# Substitutions in a minibinder against a lipoprotein

The target was a lipoprotein, or possibly one domain of it.

Target sequence: MKVRTVLSLTVLAALSACANVKDVRDRDPVFYGSTQRTPEDYTACVAESWKNLGINFQQKAVRNGFELIQEDSLGVEAVLTTIHWKGKTDVRLSTRIARRDQSIIEPANLCL

Starting minibinder sequence: NHNFKKVTVRHEGVDYEIEVEAPKQVSPTALEIPAKNLDAAKVLHDAAAEHADEKNRIIFFREDDGSYLIVAENLSKEQIRAILALVGAQ

The predicted pose of the binder on its target:
């Protein structure tokens, strides 16, 4: 019974993380820009900066680009989307809390 | 705290009515333009980007009050004039 209770809480957390990815991705962006860099080069730049800052994230390929998904122990905190479109890369960052978090925004801006 | 005014911005042959505040030139090469909402910010960003090249940086941020700030940097004098003209400034 106690093992099932722990597993149930873990499953609920995992399901919340999955729902939180789509929910956070679909929110209005807190940062937007565009760049002539490829999605590969741009995303690598941000990923390196986030690693150096100790930010936990996953990189996933999507149609025409990538997502960087920041997670902590409580769920998805941010989704950075980088998509190639008409010869440039569109970059948008959305967050669970609609607040200007300079620590994750600054790398996204500087890598443009 | 904002004084948003309706302006008409033409982008890709379509006229958009958006709400923005008067641009502020924050340096000889940079403009900041508040926009009331995401739709205004996106239209203004895309219209301003038509006047930009790879040396320029045009971005926007969401502010705590739900408005947006468009920031355009490393602009020439000609680019500043063109972007100001988009929103009917000067």
């Amino acid at each position: 019974m106690k093992v099932r209770t722990v597993l149930s809480l873990t499953v609920l957390a995992a399901l919340s993380a999955c729902a939180n990815v789509k929910d956070v991705r679909d929110r209005d962006p807190v940062f937007y820009g565009s760049t002539q860099r490829t999605p590969e080069d741009y995303t690598a730049c941000v990923a390196e900066s986030w690693k150096n800052l100790g930010i936990n994230f996953q990189q996933k390929a999507v149609r025409n680009g990538f997502e960087l998904i920041q997670e902590d122990s409580l769920g998805v905190e941010a989704v950075l989307t980088t998509i190639h479109w008409k010869g440039k890369t569109d970059v948008r960052l959305s967050t669970r809390i609609a607040r200007r978090d300079q620590s994750i925004i600054e790398p996204a801006n500087l890598c443009l | 705290n904002h004084n948003f005014k309706k302006v008409t911005v033409r982008h890709e042959g379509v006229d958009y009515e958006i709400e923005v505040e008067a641009p502020k030139q924050v340096s000889p090469t940079a403009l900041e333009i508040p926009a009331k909402n995401l739709d205004a910010a996106k239209v203004l960003h895309d219209a301003a980007a038509e006047h930009a090249d790879e040396k320029n940086r045009i971005i926007f941020f969401r502010e705590d009050d739900g408005s947006y700030l468009i920031v355009a940097e490393n602009l020439s004098k000609e680019q500043i004039r063109a972007i100001l003209a988009l929103v009917g400034a000067q």

None of these binders was made or assayed, so every structure and every effect on binding is a prediction.

## The binder strand beside target Tyr32

In trial 1, the binder substitution Phe60→Met ranked far worse than the starting design, which remained the incumbent, or best design so far. Phe60, on binder strand 5, shared a backbone hydrogen bond with target Tyr32 and also rested against that residue. Methionine kept both interactions, and binder Ile59 gained contact with target Leu112, so the contacts did not explain the loss. A flexible chain may have filled the site less snugly than the rigid ring.

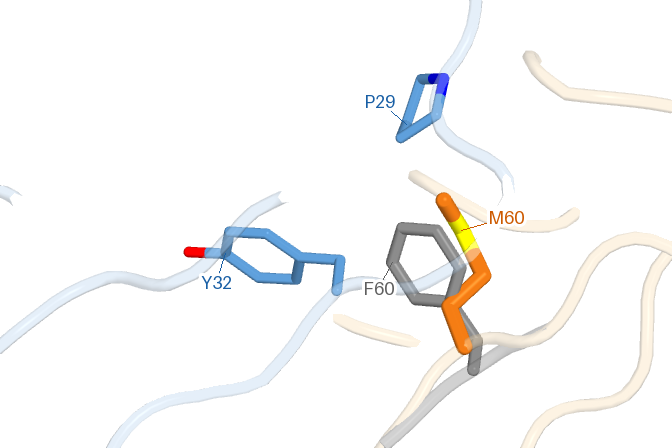
Phe60→Met, with the old side chain in gray, the new one in orange, and target Pro29 and Tyr32 in blue. Each close-up shows one of several predicted models, with close polar atoms joined by dashes; the description keeps to bonds found in a majority of the models.

With Phe60→Glu in trial 2, the modelled interface deteriorated sharply. The binder could no longer be placed reliably on the target. Burying a carboxylate where the phenyl ring had met target Tyr32 was probably costly, because a charged group must shed water to enter such a site.

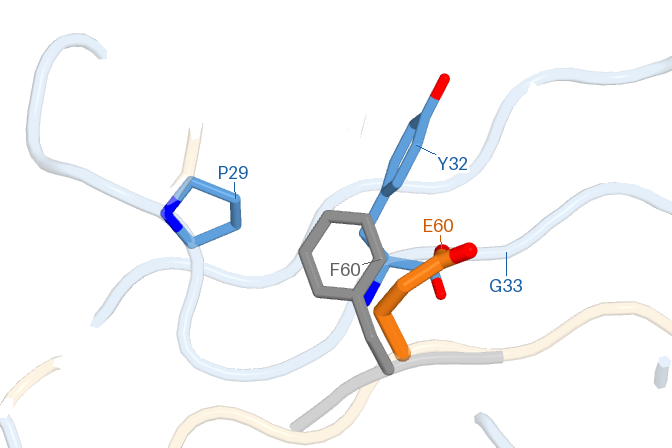
Phe60→Glu beside target Pro29, Tyr32 and Gly33.

Trial 3, Phe60→Arg, ranked far worse as well and gave no dependable binding geometry. Since neither charge was tolerated, the site beside target Tyr32 appeared to need a nonpolar side chain.

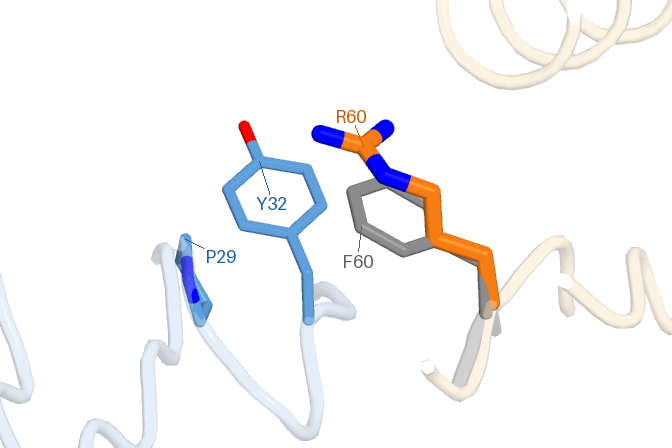
Phe60→Arg beside target Pro29 and Tyr32.

Phe60→Leu, in trial 4, ranked about level with the incumbent and was not adopted. Leucine preserved the backbone hydrogen bond and the packing with target Tyr32, while contact with target Leu112 passed from binder Arg57 to Ile59. Methionine had kept the same interactions with target Tyr32 yet fared badly, which suggested that shape mattered as well as hydrophobicity.

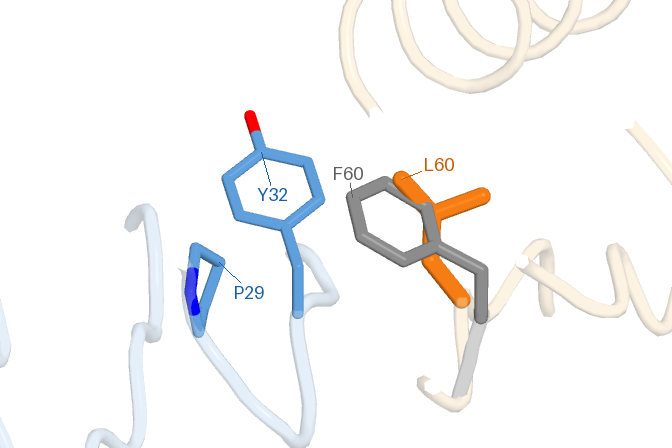
Phe60→Leu beside target Pro29 and Tyr32.

## Around target Pro29 and Leu112

Trial 5 combined His45→Val + Tyr68→Ile and was predicted to weaken binding greatly. His45, on binder helix 1, had lain against target Tyr32, and Tyr68, on binder strand 6, had hydrogen-bonded to the backbone of target Pro29. Valine has less reach than histidine, and isoleucine has no hydroxyl to make that bond. No convincing complex emerged, and either substitution could have been responsible.

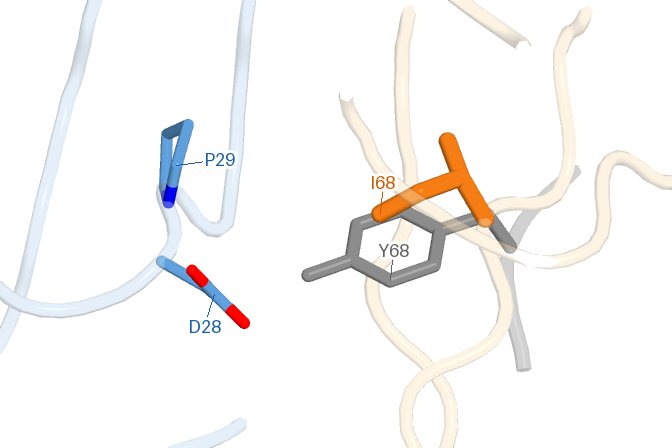
Tyr68→Ile beside target Asp28 and Pro29.

Ala89→Glu left the ranking essentially unchanged in trial 6 and was set aside. Neither residue at this binder loop position made lasting contact with the target. Elsewhere, binder Glu12 gained a salt bridge to target Lys86 and binder Arg57 lost its packing with target Leu112, for no net benefit.

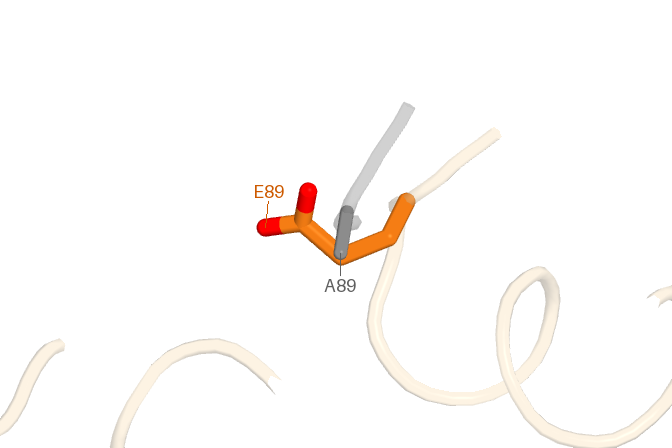
Ala89→Glu, with no target residue near enough to be drawn.

In trial 7, Arg57→Leu + Phe60→Leu ranked far worse than the incumbent. Binder Leu60 retained the interactions with target Tyr32, but Leu57, on the same strand, only grazed target Leu112, against which arginine had packed. Phe60→Leu alone had been neutral, so the loss pointed to Arg57→Leu, by itself or in combination. Arginine's long chain may have supplied reach that leucine lacked.

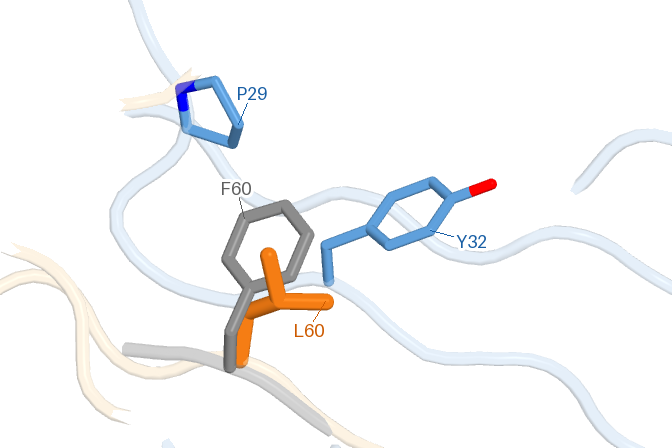
Phe60→Leu with target Pro29 and Tyr32.

Trial 8 introduced Leu38→Phe, and the modelled interface improved, making this variant the incumbent. On binder helix 1, phenylalanine met the same target loop residues as leucine had, Asp28 and Pro29. Aromatic faces often sit well against proline rings, a plausible source of the gain. The salt bridge from binder Glu12 to target Lys86 appeared and binder Arg57 lost its packing with target Leu112, but those shifts had also accompanied the neutral trial 6.

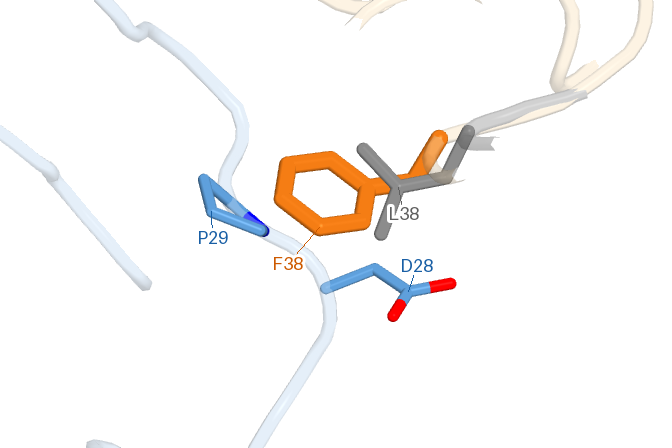
Leu38→Phe beside target Asp28 and Pro29.

Arg57→Phe, in trial 9, was predicted to weaken binding severely. In the new incumbent, binder Arg57 formed hydrogen bonds with target Asn109, including its backbone. A phenyl ring could not replace them, and the variant's placement became uncertain. Together with trial 7, this suggested that the position needed a long side chain with a polar tip.

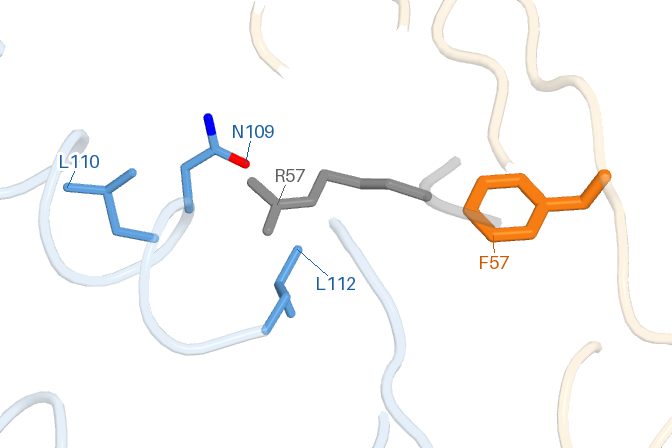
Arg57→Phe, overlaid on the earlier design's pose, with target Asn109, Leu110 and Leu112.

## Helix 1 and the target surface around Ser34

In trial 10, Ala49→Phe ranked better and was carried forward alongside Phe38. Alanine, on binder helix 1, had scarcely reached target Lys88, whereas phenylalanine lay against target Ser34, Thr35, Gln36 and Lys88. These residues are polar, but their carbon atoms still offer a surface for a ring to cover. That added coverage apparently outweighed the contacts lost between binder Phe38 and target Asp28 and between binder Phe61 and target Phe31.

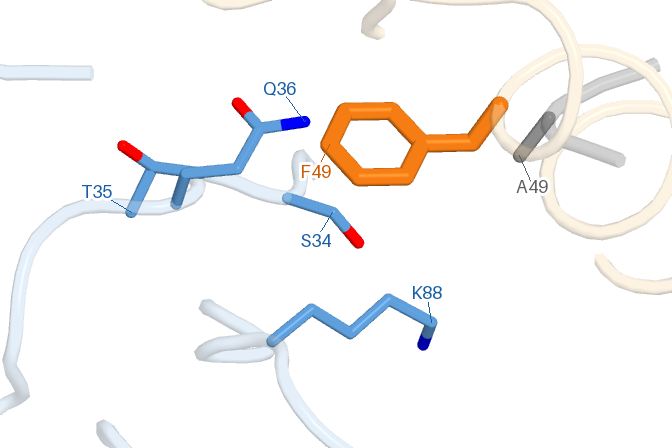
Ala49→Phe beside target Ser34, Thr35, Gln36 and Lys88.

Trial 11 made the substitution Ile58→Gln, and the modelled interface deteriorated markedly. Ile58, on binder strand 5, had only brushed target Gly33 and Ser34, and glutamine made no persistent contact. Yet binder Phe60 lost its backbone hydrogen bond to target Tyr32, binder Ile59 left target Phe31, and binder Phe49 left target Gln36. New packing by binder Arg57 and Phe60 did not compensate. Isoleucine, which favors strands, may have been holding this segment in position.

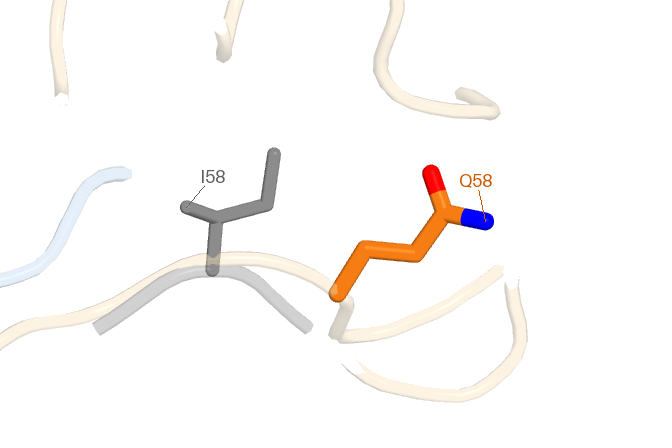
Ile58→Gln, with the old binder overlaid on the new pose and no target residue near enough to be drawn.

His45→Gly + Glu63→Leu ranked far worse in trial 12, leaving no trustworthy model of the complex. Glycine removed the binder side chain that had touched target Tyr32 and Ser34, and it tends to destabilize helices. Leucine, on binder strand 5, could not maintain the salt bridge to target Arg100. The trial did not separate these costs.

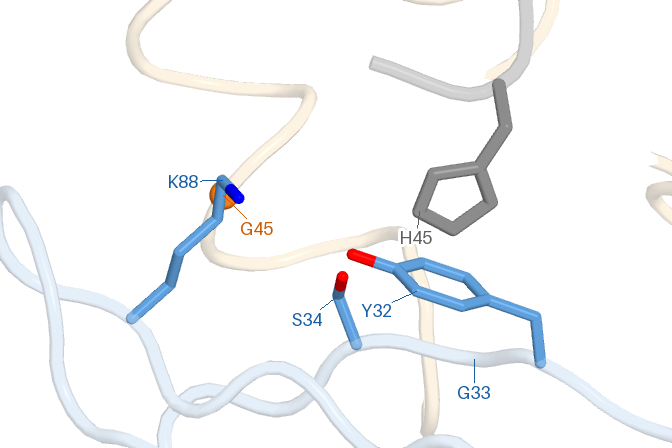
His45→Gly, overlaid on the earlier design's pose, with target Tyr32, Gly33, Ser34 and Lys88.

Trial 13, Phe49→Arg, was predicted to weaken binding substantially. The ring's broad footprint shrank to glancing contact with target Ser34 and Lys88, although binder Phe38 regained target Asp28 and binder Arg62 reached target Ala98. Like alanine, arginine seemed unable to cover this patch, and its charge may have been unwelcome near target Lys88.

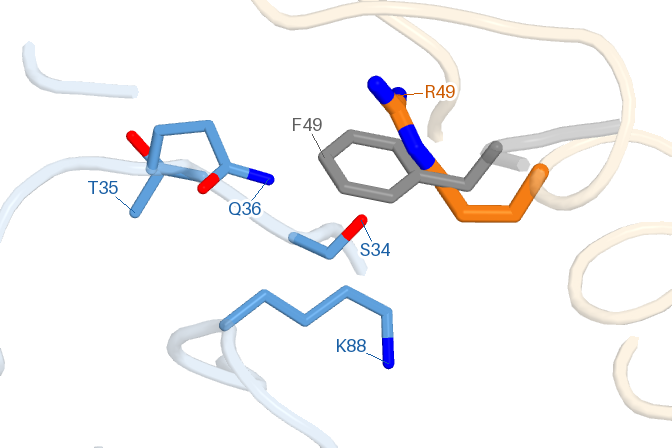
Phe49→Arg beside target Ser34, Thr35, Gln36 and Lys88.

With Phe38→Trp + Ala52→Arg in trial 14, the design ranked far worse. Tryptophan kept contact with target Pro29 and added Tyr32. In a binder loop, Ala52 had just reached target Gln36, and arginine merely skimmed target Ser34 and Gln36. Meanwhile, binder Phe49 lost target Thr35 and Gln36. Either larger side chain might have nudged that ring out of place.

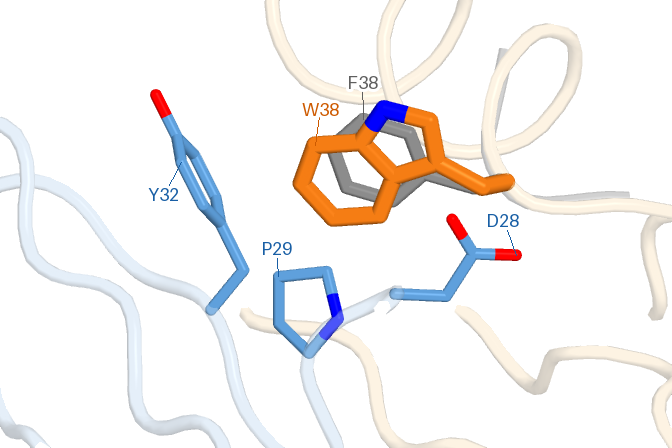
Phe38→Trp beside target Asp28, Pro29 and Tyr32.

## Strand 5 and the loop leading into it

Trial 15 applied Phe60→Leu to the incumbent bearing Phe38 and Phe49, and predicted binding stayed about the same. Leucine again preserved the interactions with target Tyr32. Binder Phe61 traded target Arg100 for Phe31, binder Phe49 lost target Gln36, and binder Glu63 lost its salt bridge to target Arg100. Individual contacts could evidently come and go with little effect on rank. Binder Phe60 was retained.

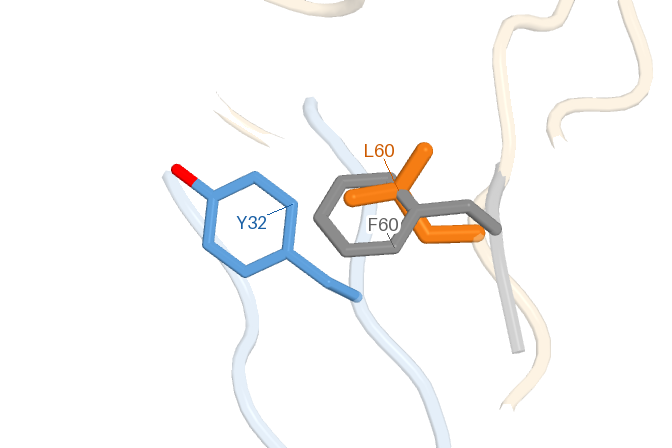
Phe60→Leu beside target Tyr32.

Asp53→Ser + Glu54→Asp made no appreciable difference to the ranking in trial 16, so the incumbent stood. Both original binder loop residues had been at the very edge of contact with target Gln36. Serine lost that touch and aspartate kept it, consistent with a peripheral role for these side chains.

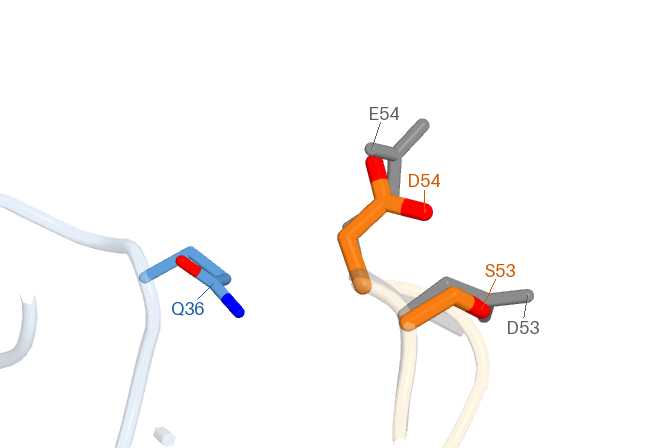
Asp53→Ser + Glu54→Asp near target Gln36.

In trial 17, Phe60→Trp caused the modelled interface to deteriorate greatly. Tryptophan kept the interactions with target Tyr32 and also reached Pro29. Binder His45 gained contact with target Gly33 and a hydrogen bond to Ser34, and binder Phe61 met target Phe31. These additions did not explain the result. The bulky indole may have strained a site that accommodated phenylalanine or leucine.

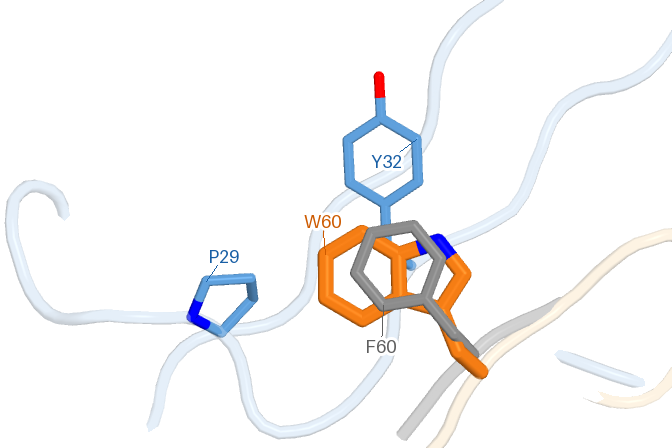
Phe60→Trp beside target Pro29 and Tyr32.

Trial 18, Phe38→Tyr + Ile59→Ala, was predicted to strengthen binding, and both substitutions entered the incumbent. Tyrosine still lay against target Pro29, and alanine still touched target Phe31. Nearby, binder Arg57 regained target Leu112, and binder Phe61 gained packing with target Phe31 and Ile105. A smaller residue at position 59 may have let strand 5 settle closer, but neither substitution was tried alone, so the credit belonged to the pair.

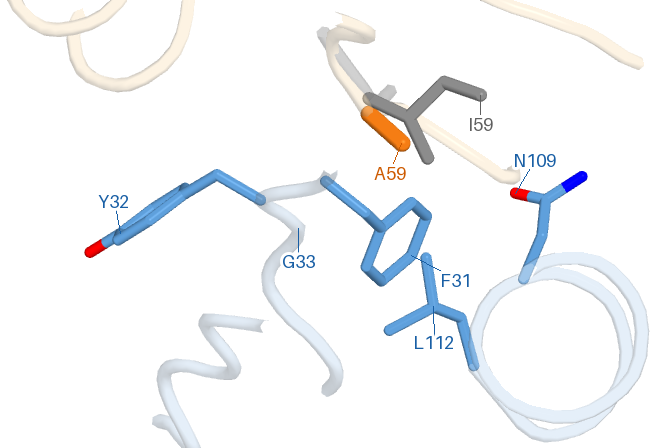
Ile59→Ala with target Phe31, Tyr32, Gly33, Asn109 and Leu112.

Glu54→Asp, in trial 19, ranked on a par with the incumbent and was not kept. Shortening this binder loop side chain preserved both its negative charge and its faint contact with target Gln36.

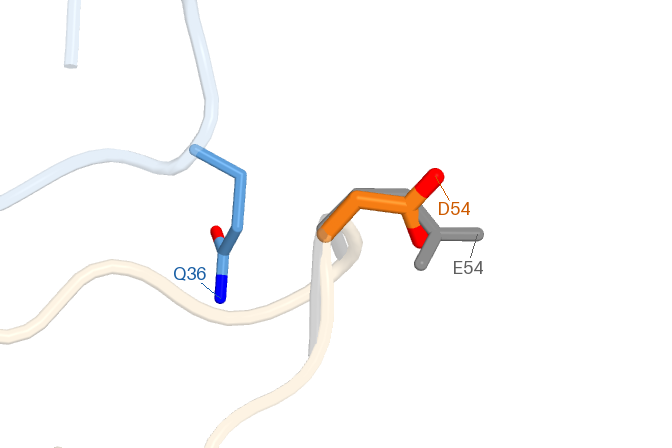
Glu54→Asp near target Gln36.

## The whole interface

The best design was that of trial 18. It differed from the start by Leu38→Tyr + Ala49→Phe + Ile59→Ala, ranked far better, and had a confidently predicted interface.

Final minibinder sequence: NHNFKKVTVRHEGVDYEIEVEAPKQVSPTALEIPAKNYDAAKVLHDAAFEHADEKNRIAFFREDDGSYLIVAENLSKEQIRAILALVGAQ

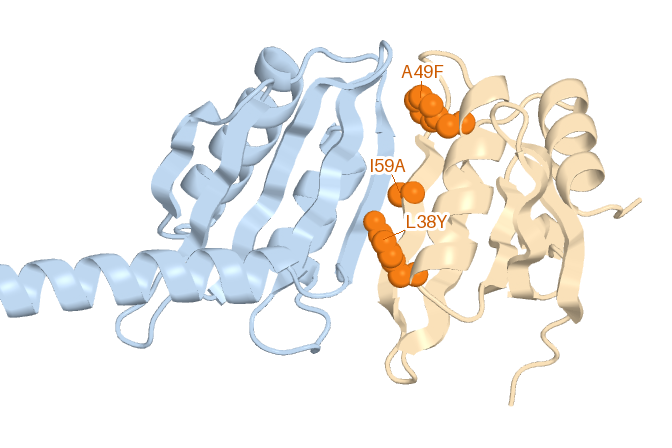
The final complex, with the target in pale blue, the binder in pale orange, and the side chains that differ from the start as orange spheres.

The predictions favored a binder that paired strand 5 with the target's strand, through backbone hydrogen bonds from binder Phe60 to target Tyr32 and from binder Arg62 to target Val30. Binder position 60 needed a well-fitting hydrophobic side chain, phenylalanine or leucine. Along the same strand, the best design kept arginine at 57 against target Asn109 and Leu112, isoleucine at 58 as a likely support, and a small alanine at 59 against target Phe31. Binder Phe61 covered target Phe31, Ile105 and Asn109.

On binder helix 1, the predictions favored a medium-sized aromatic ring at 38, facing target Pro29, and phenylalanine at 49, spanning target Ser34 to Gln36 and Lys88. Binder Lys42 and His45 rested against target Tyr32. Binder Tyr68 hydrogen-bonded to the backbone of target Pro29, and binder Glu12 and Glu63 formed salt bridges with target Lys86 and Arg100, respectively, although no trial isolated these polar interactions.

The substitutions to avoid, by these predictions, were methionine, tryptophan or a charge at binder position 60, a nonpolar residue at 57, glutamine at 58 and arginine at 49. Replacing binder His45 together with Tyr68 or Glu63 also ranked far worse, as did Phe38→Trp + Ala52→Arg. The substitutions tried at binder loop positions 53, 54 and 89 offered no predicted gain.